The starting design is a nanobody directed at a glutathione S-transferase from Actinomycetes.

Target sequence: MILHICPRDAWDPSAASYEGDTLATEGFIHCSPPDWVHVPATARFRGRTDLLVLEIDPALVDVPVVWEDGVPPSPDGRQFPHIYGPLPVSAVMTVSPYPPREDGSFPPLG

Starting nanobody: EVQLVESGGGLVQPGGSLRLSCAASGFTFSFTYMAWYRQAPGKGRELVAGISKSGSTYYADSVKGRFTISRDNAKNTLYLQMNSLRPEDTAVYYCAAFVKSPYNPYISITYWGQGTLVTVSS

Backbone model:
Amino acid sequence: MILHICPRDAWDPSAASYEGDTLATEGFIHCSPPDWVHVPATARFRGRTDLLVLEIDPALVDVPVVWEDGVPPSPDGRQFPHIYGPLPVSAVMTVSPYPPREDGSFPPLG
Amino acid sequence: EVQLVESGGGLVQPGGSLRLSCAASGFTFSFTYMAWYRQAPGKGRELVAGISKSGSTYYADSVKGRFTISRDNAKNTLYLQMNSLRPEDTAVYYCAAFVKSPYNPYISITYWGQGTLVTVSS
């Protein structure tokens, strides 16, 4: 499983596909492994209460999934999954709220 | 060795058309998701269009209705037909291949061509 974070208002379960806000501007959809998703969540979305986590089965994704450096690269060389095209909504297995802790940080999920 | 060689770029007036080609070798083209990207000076690399092994296509909103991606699996060639060109389409256009990993079929490795310049100017 790979995870994607988005605001609740960006997610439409009735659509055929999901693009997010970076497919057009950066060329891919940002994803994370479950054990590391809290790091980019805290760095980019500290304190946000409107986030969802999308659990994605990469076997059901019909566009390329590439494991490569994050944006910005991790100091330890950790790689992140990027989806290079529209994500089929049918590849999203679970959608869950992802609330922050009281200090605004996000808890690990893996 | 994966090779992607773009051709067909050039100078064209606004409203004109160009057809880009990408000759591919070194991998199983018919199983491979292919895409066109472009990069204007001082900007990041932008996804223009993609095409799956089965022929399903994706287009950026900025090019829908004007550009057509296609593939010829017998010739191992990817195409981009660009119609109604605008000055903002000026960029280096890159062919990309997303080749399946031999160890995990759900992970791809990205390969890029050297690019072909398209200039849309009077």
């Amino acid at each position: 499983m790979i995870l994607h974070i988005c605001p609740r208002d960006a997610w439409d379960p009735s659509a055929a596909s999901y693009e997010g806000d970076t497919l057009a501007t950066e060329g891919f959809i940002h994803c994370s492994p479950p054990d590391w998703v809290h790091v980019p969540a805290t760095a980019r979305f500290r304190g946000r209460t409107d986030l969802l986590v999308l659990e994605i089965d990469p076997a059901l994704v019909d566009v390329p999934v590439v494991w490569e450096d994050g944006v910005p690269p991790s100091p330890d060389g950790r790689q992140f999954p990027h989806i290079y095209g529209p994500l089929p909504v049918s590849a999203v297995m679970t959608v869950s709220p992802y609330p922050p802790r009281e200090d605004g940080s996000f808890p690990p999920l893996g | 060795e994966v090779q992607l060689v773009e051709s067909g770029g050039g100078l064209v007036q606004p409203g004109g058309s160009l057809r880009l080609s990408c000759a591919a070798s070194g991998f199983t083209f018919s199983f491979t998701y292919m895409a066109w990207y472009r990069q204007a000076p001082g900007k990041g690399r932008e996804l223009v269009a993609g095409i799956s092994k089965s022929g399903s296509t994706y287009y950026a909103d900025s090019v829908k209705g004007r550009f057509t991606i296609s593939r010829d699996n017998a010739k191992n060639t990817l195409y981009l037909q660009m119609n109604s060109l605008r000055p903002e389409d000026t960029a280096v256009y890159y062919c990309a291949a997303f080749v399946k990993s031999p160890y995990n079929p759900y992970i791809s490795i990205t390969y890029w061509g050297q690019g072909t310049l398209v200039t849309v100017s009077s």

All structures and effects on binding here are computed estimates, not measurements. Numbering is sequential along each chain, with no antibody scheme.

The nanobody sits against the target strand V65 to E68 and nearby loops. In its CDR3 loop, S108 forms a backbone-to-backbone hydrogen bond with target V65, F98 rests against target P64, V66 and Y84, Y106 meets the target's helical P58 and A59, and I107 lies on target W67. Y33 in CDR1 covers target V63 and P64, while Y58 in CDR2 touches target L23 and P86. Framework Y37 hydrogen-bonds to the backbone of target G27.

Each nanobody mutant is built on and compared with the reference, meaning the best design so far.

## Mutant 1: Y33M

Is Y33M tolerated without loss of predicted affinity?

Result: No, predicted affinity is lost. The tyrosine lies against target V63 and P64, whereas the methionine mutant cannot be placed reliably. A flexible chain may cover this loop less well than a flat ring.

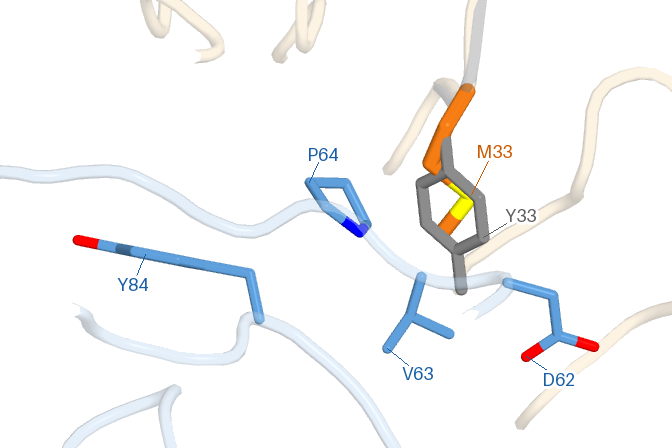
Y33M is overlaid on the earlier pose near target D62, V63, P64 and Y84, with the old side chain gray, the new one orange and target residues blue. Only one of the repeated predictions is pictured each time, with dashes for its possible hydrogen bonds; only those that persist from model to model count as bonds in the text.

## Mutant 2: T32N and Y103A

Does pairing T32N with Y103A help, hurt or make no difference?

Result: It hurts predicted binding. Neither original residue steadily touches the target, yet the mutant has no dependable pose. The contacts do not explain this, though CDR1 or CDR3 may change shape.

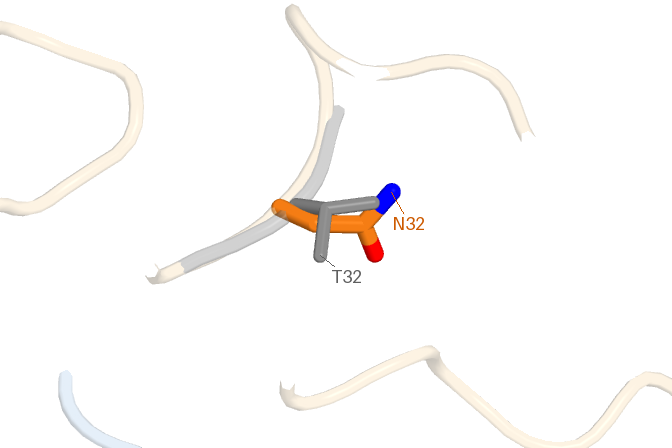
T32N is shown with no target residue close enough to draw.

## Mutant 3: F98I

Should F98I be avoided?

Result: Yes, modelled binding drops. Phenylalanine spans target P64, V66 and Y84, and with isoleucine the pose becomes uncertain. Being hydrophobic is apparently not enough here.

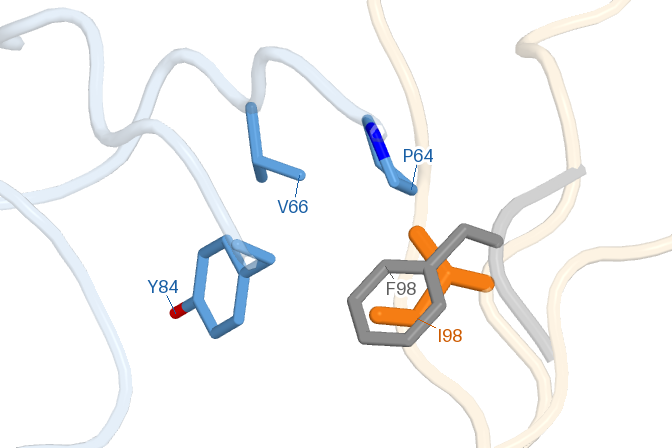
F98I is shown with target P64, V66 and Y84.

## Mutant 4: I109E

Is it true that I109E would leave binding unaffected?

Result: Yes, predicted binding is essentially unaffected. Neither residue makes steady target contact from this CDR3 position, which probably explains why a charge is tolerated. The mutation is not kept.

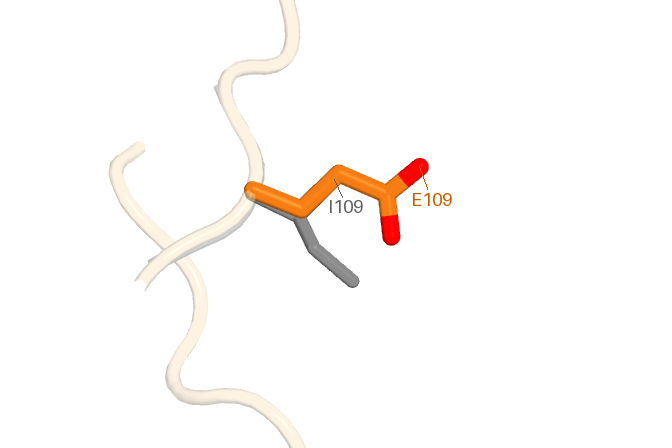
I109E is shown with no target residue within drawing range.

## Mutant 5: Y106L

Does Y106L outperform the reference at binding?

Result: Yes, it is predicted to. Tyrosine touches target P58 and A59, while leucine keeps A59. Elsewhere, binder Y58 gains a hydrogen bond to target E19. A smaller nonpolar group may let the nanobody settle differently against the helix. Y106L is carried forward.

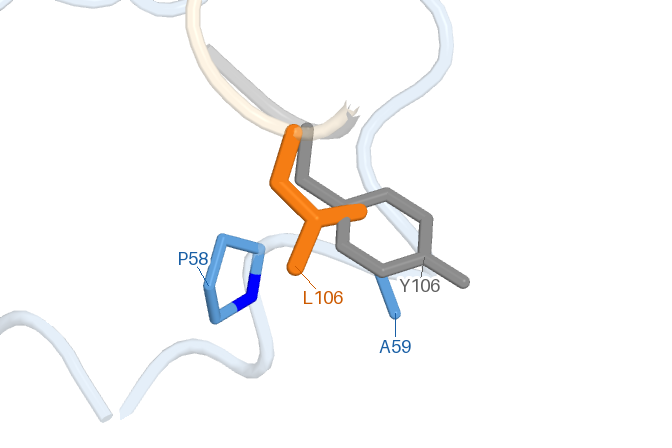
Y106L is shown with target P58 and A59.

## Mutant 6: F98G

Does F98G leave binding unchanged?

Result: No, computed binding falls sharply. Glycine removes the side chain that meets target P64, V66 and Y84, and no reliable pose remains. It probably leaves a hollow in the interface and may loosen CDR3.

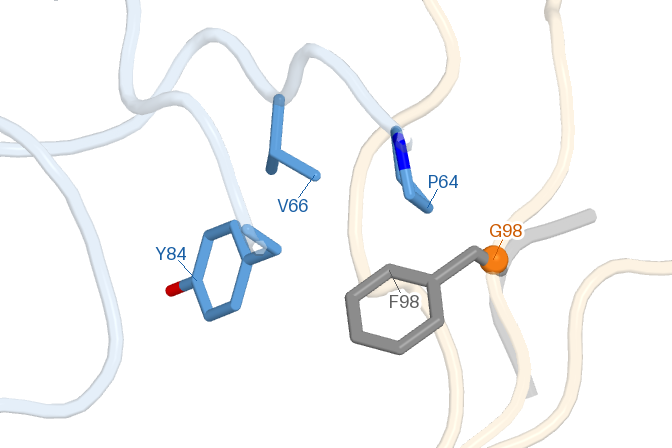
F98G is overlaid on the earlier pose beside target P64, V66 and Y84.

## Mutant 7: K53S and I107N

Are K53S and I107N together tolerated without loss of affinity?

Result: Yes, and predicted affinity even improves. Binder position 53 has no steady contact before or after. N107 keeps isoleucine's contact with target W67 and adds a hydrogen bond to its backbone. An amide suits exposed strand backbone, although neither mutation is tested alone. Both join the reference.

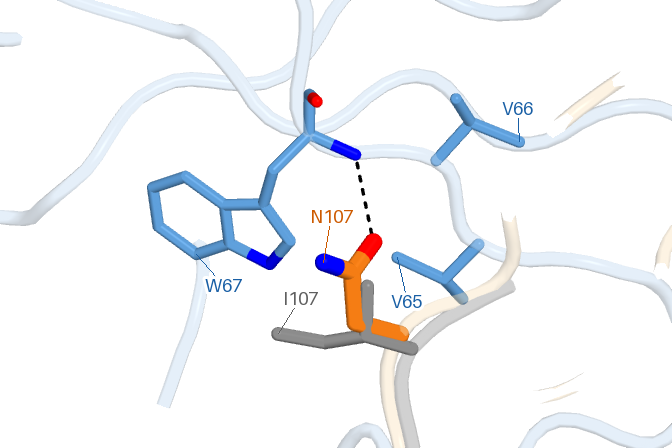
I107N is shown with target V65, V66 and W67.

## Mutant 8: Y58A

Is Y58A helpful, harmful or neutral?

Result: Harmful, in the prediction. Tyrosine hydrogen-bonds to target E19 and rests on target P86, whereas alanine only grazes the proline. Binder D61 also ends up near target E19, so repulsion between the acids may compound the lost contacts.

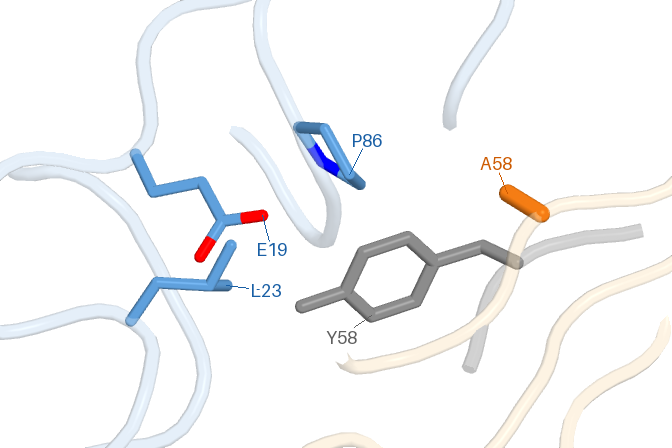
Y58A is shown with target E19, L23 and P86.

## Mutant 9: T110P

Should T110P be avoided?

Result: No, it boosts predicted binding. Threonine hardly reaches target V66, while proline sits against it. The nonpolar ring suits valine and may also stiffen CDR3. T110P is carried forward.

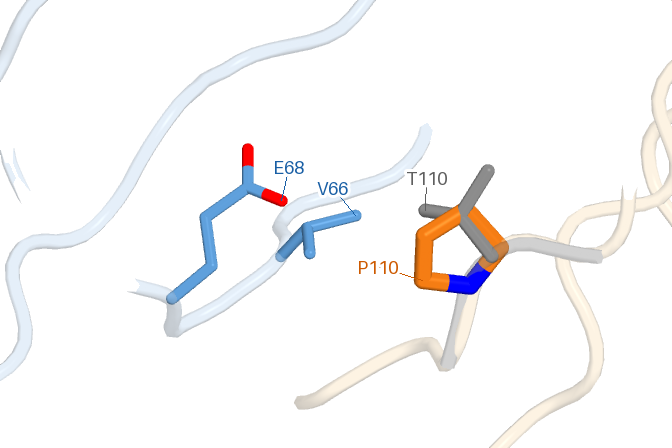
T110P is shown with target V66 and E68.

## Mutant 10: Y58K

Is it true that Y58K would leave binding unaffected?

Result: Yes, expected binding is about the same. Lysine gives up the hydrogen bond to target E19 but forms a salt bridge with target D62 and touches target V63 and P86. Binder D61 again nears target E19, and several framework contacts shift. Gains plausibly balance losses, and the reference keeps Y58.

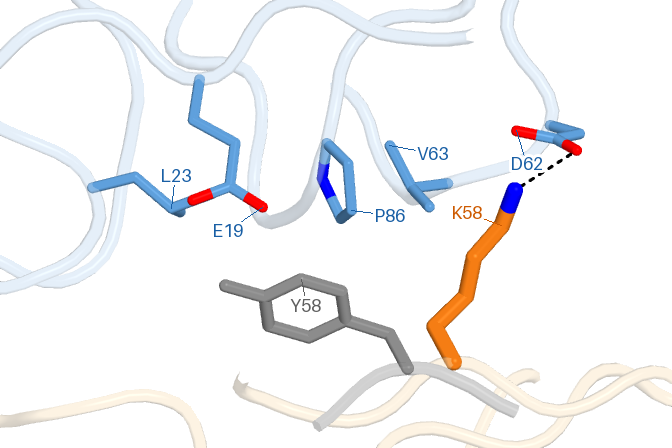
Y58K is shown with target E19, L23, D62, V63 and P86.

## Mutant 11: Y33V and N107M

Does the mutant with Y33V and N107M outperform the reference?

Result: No, it is predicted to underperform. V33 keeps target P64 but loses target V63, and M107 touches target W67 without the backbone hydrogen bond. Binder Y58 also shifts from target E19 toward target V63, Y84 and G85. Either mutation could be responsible.

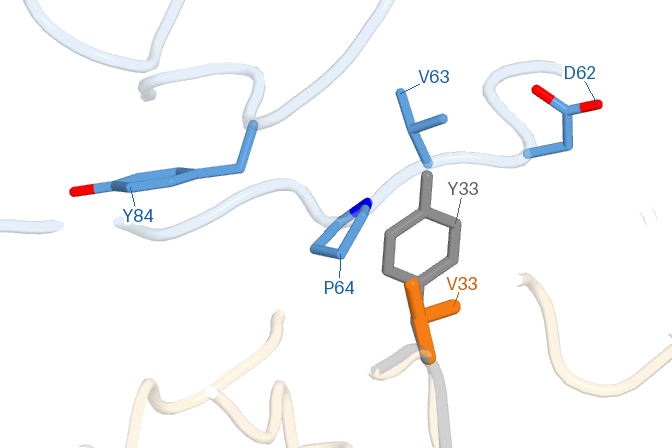
Y33V is shown with target D62, V63, P64 and Y84.

## Mutant 12: N107H

Does N107H leave binding unchanged?

Result: Yes, modelled binding is roughly unchanged. Like asparagine, histidine both touches and hydrogen-bonds to target W67, which suggests that either polar group can serve. The reference keeps N107.

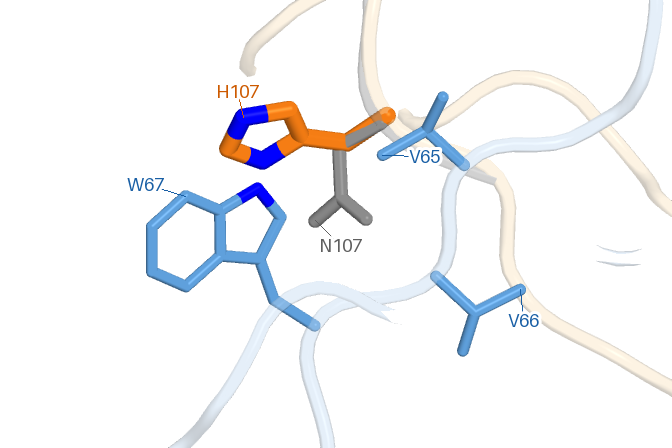
N107H is shown with target V65, V66 and W67.

## Mutant 13: L106G and S108T

Are L106G and S108T together tolerated without loss of affinity?

Result: No, much of the predicted affinity is lost. L106 touches both target P58 and A59 in the current reference, and glycine holds neither. T108 lacks serine's backbone bond to target V65 and only brushes target P64 to V66. Two neighboring footholds go at once, so their costs cannot be separated.

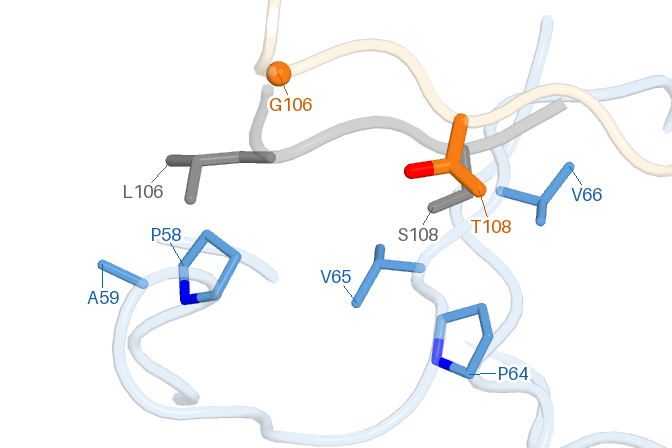
S108T and L106G are shown with target P58, A59, P64, V65 and V66.

## Mutant 14: S108M

Does S108M help, hurt or make no difference?

Result: It hurts computed binding. Methionine retains the backbone bond to target V65 and adds contact with target P64, so the contacts do not account for the drop. A long side chain may fit awkwardly where two backbones meet.

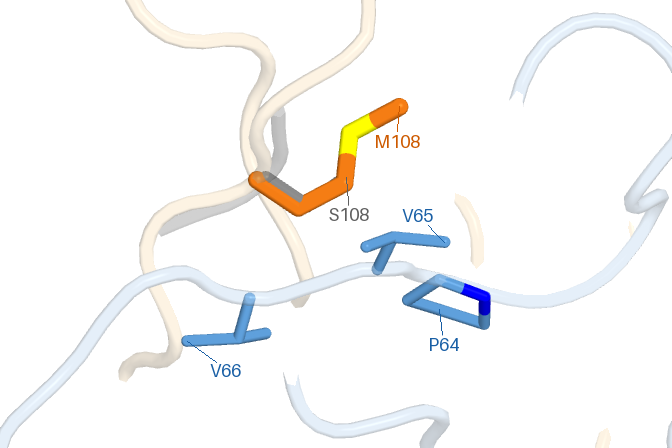
S108M is shown with target P64, V65 and V66.

## Mutant 15: F98W

Should F98W be avoided?

Result: Yes, predicted binding drops steeply. Phenylalanine's fit against target P64, V66 and Y84 gives way to an uncertain pose. Tryptophan is also aromatic, but its double ring is probably too large.

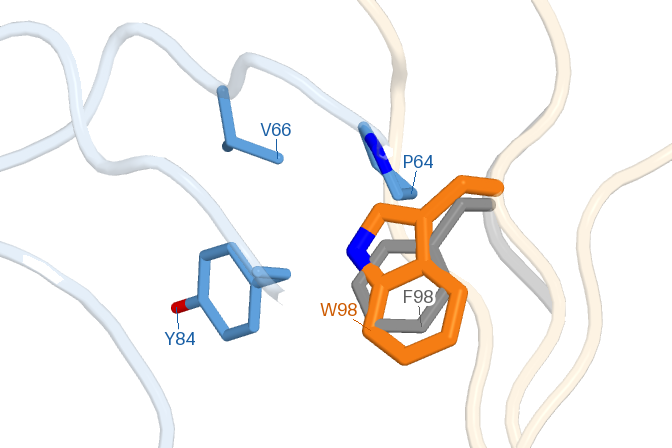
F98W is shown with target P64, V66 and Y84.

## Mutant 16: Y33Q and N107F

Is it true that Y33Q with N107F would leave binding unaffected?

Result: No, binding is expected to drop. Q33 still touches target V63 and P64, while F107 lies on target V65 and W67 without asparagine's hydrogen bond. Binder Y58 trades its bond to target E19 for one to the backbone of target Y84. Losing the ring at 33, the polar group at 107, or both may be the cause.

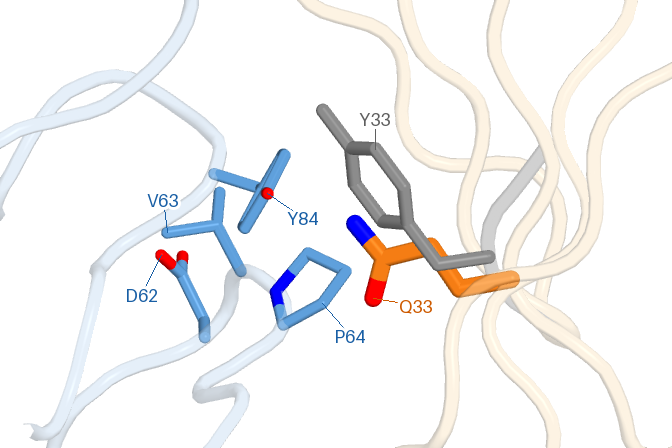
Y33Q is shown with target D62, V63, P64 and Y84.

## Mutant 17: F98V and N107Y

Does the mutant with F98V and N107Y outperform the reference?

Result: No, its predicted binding is far weaker. The reference holds target P64, V66 and Y84 through F98 and target W67 through N107, but this mutant cannot be placed with confidence. The other substitutions at 98 make valine a suspect, though N107Y may contribute.

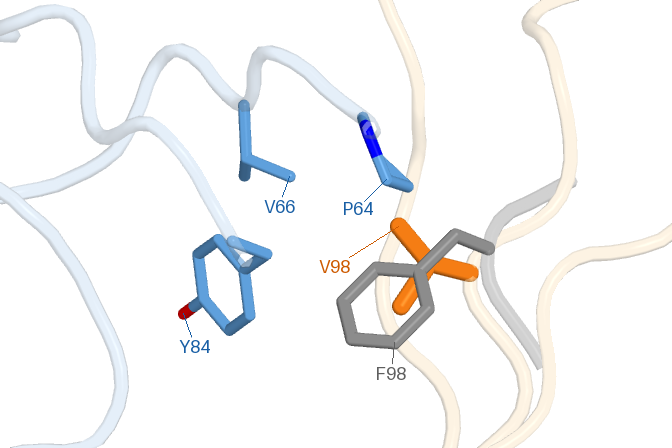
F98V is shown with target P64, V66 and Y84.

## What the predictions favor

The best design carries K53S, Y106L, I107N and T110P. Its predicted binding is far better than that of the starting design, and its interface is modelled with moderate confidence.

Final nanobody: EVQLVESGGGLVQPGGSLRLSCAASGFTFSFTYMAWYRQAPGKGRELVAGISSSGSTYYADSVKGRFTISRDNAKNTLYLQMNSLRPEDTAVYYCAAFVKSPYNPLNSIPYWGQGTLVTVSS

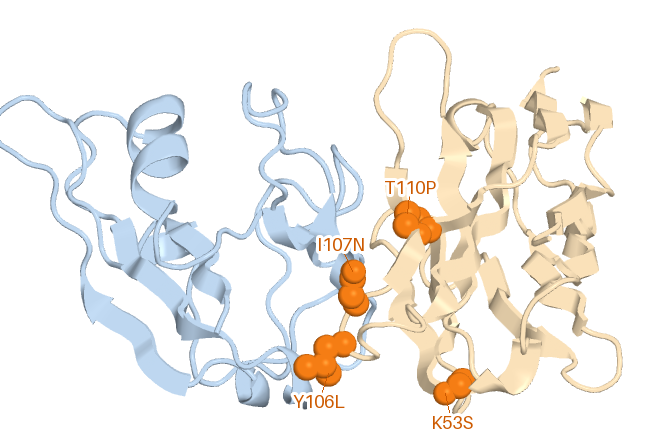
The final complex is shown with the target pale blue, the binder pale orange and side chains that differ from the start as orange spheres.

The predictions favor a binder that combines close nonpolar packing with hydrogen bonds to the target's backbone. Binder position 98 wants phenylalanine against target P64, V66 and Y84, and position 33 does best with tyrosine over target V63 and P64. Framework Y37 and L47, never varied, meet target G27 and L23.

Along CDR3, the preferred residues are leucine at 106 against the target helix, asparagine or histidine at 107 to bond with target W67, a small serine at 108 beside target V65, and proline at 110 on target V66. Binder position 58 suits a long side chain with a polar tip, either tyrosine reaching target E19 or lysine reaching target D62.

The predictions argue against smaller or larger residues at 98, methionine at 33 or 108, alanine at 58, and giving up the contacts at 106 and 108 together.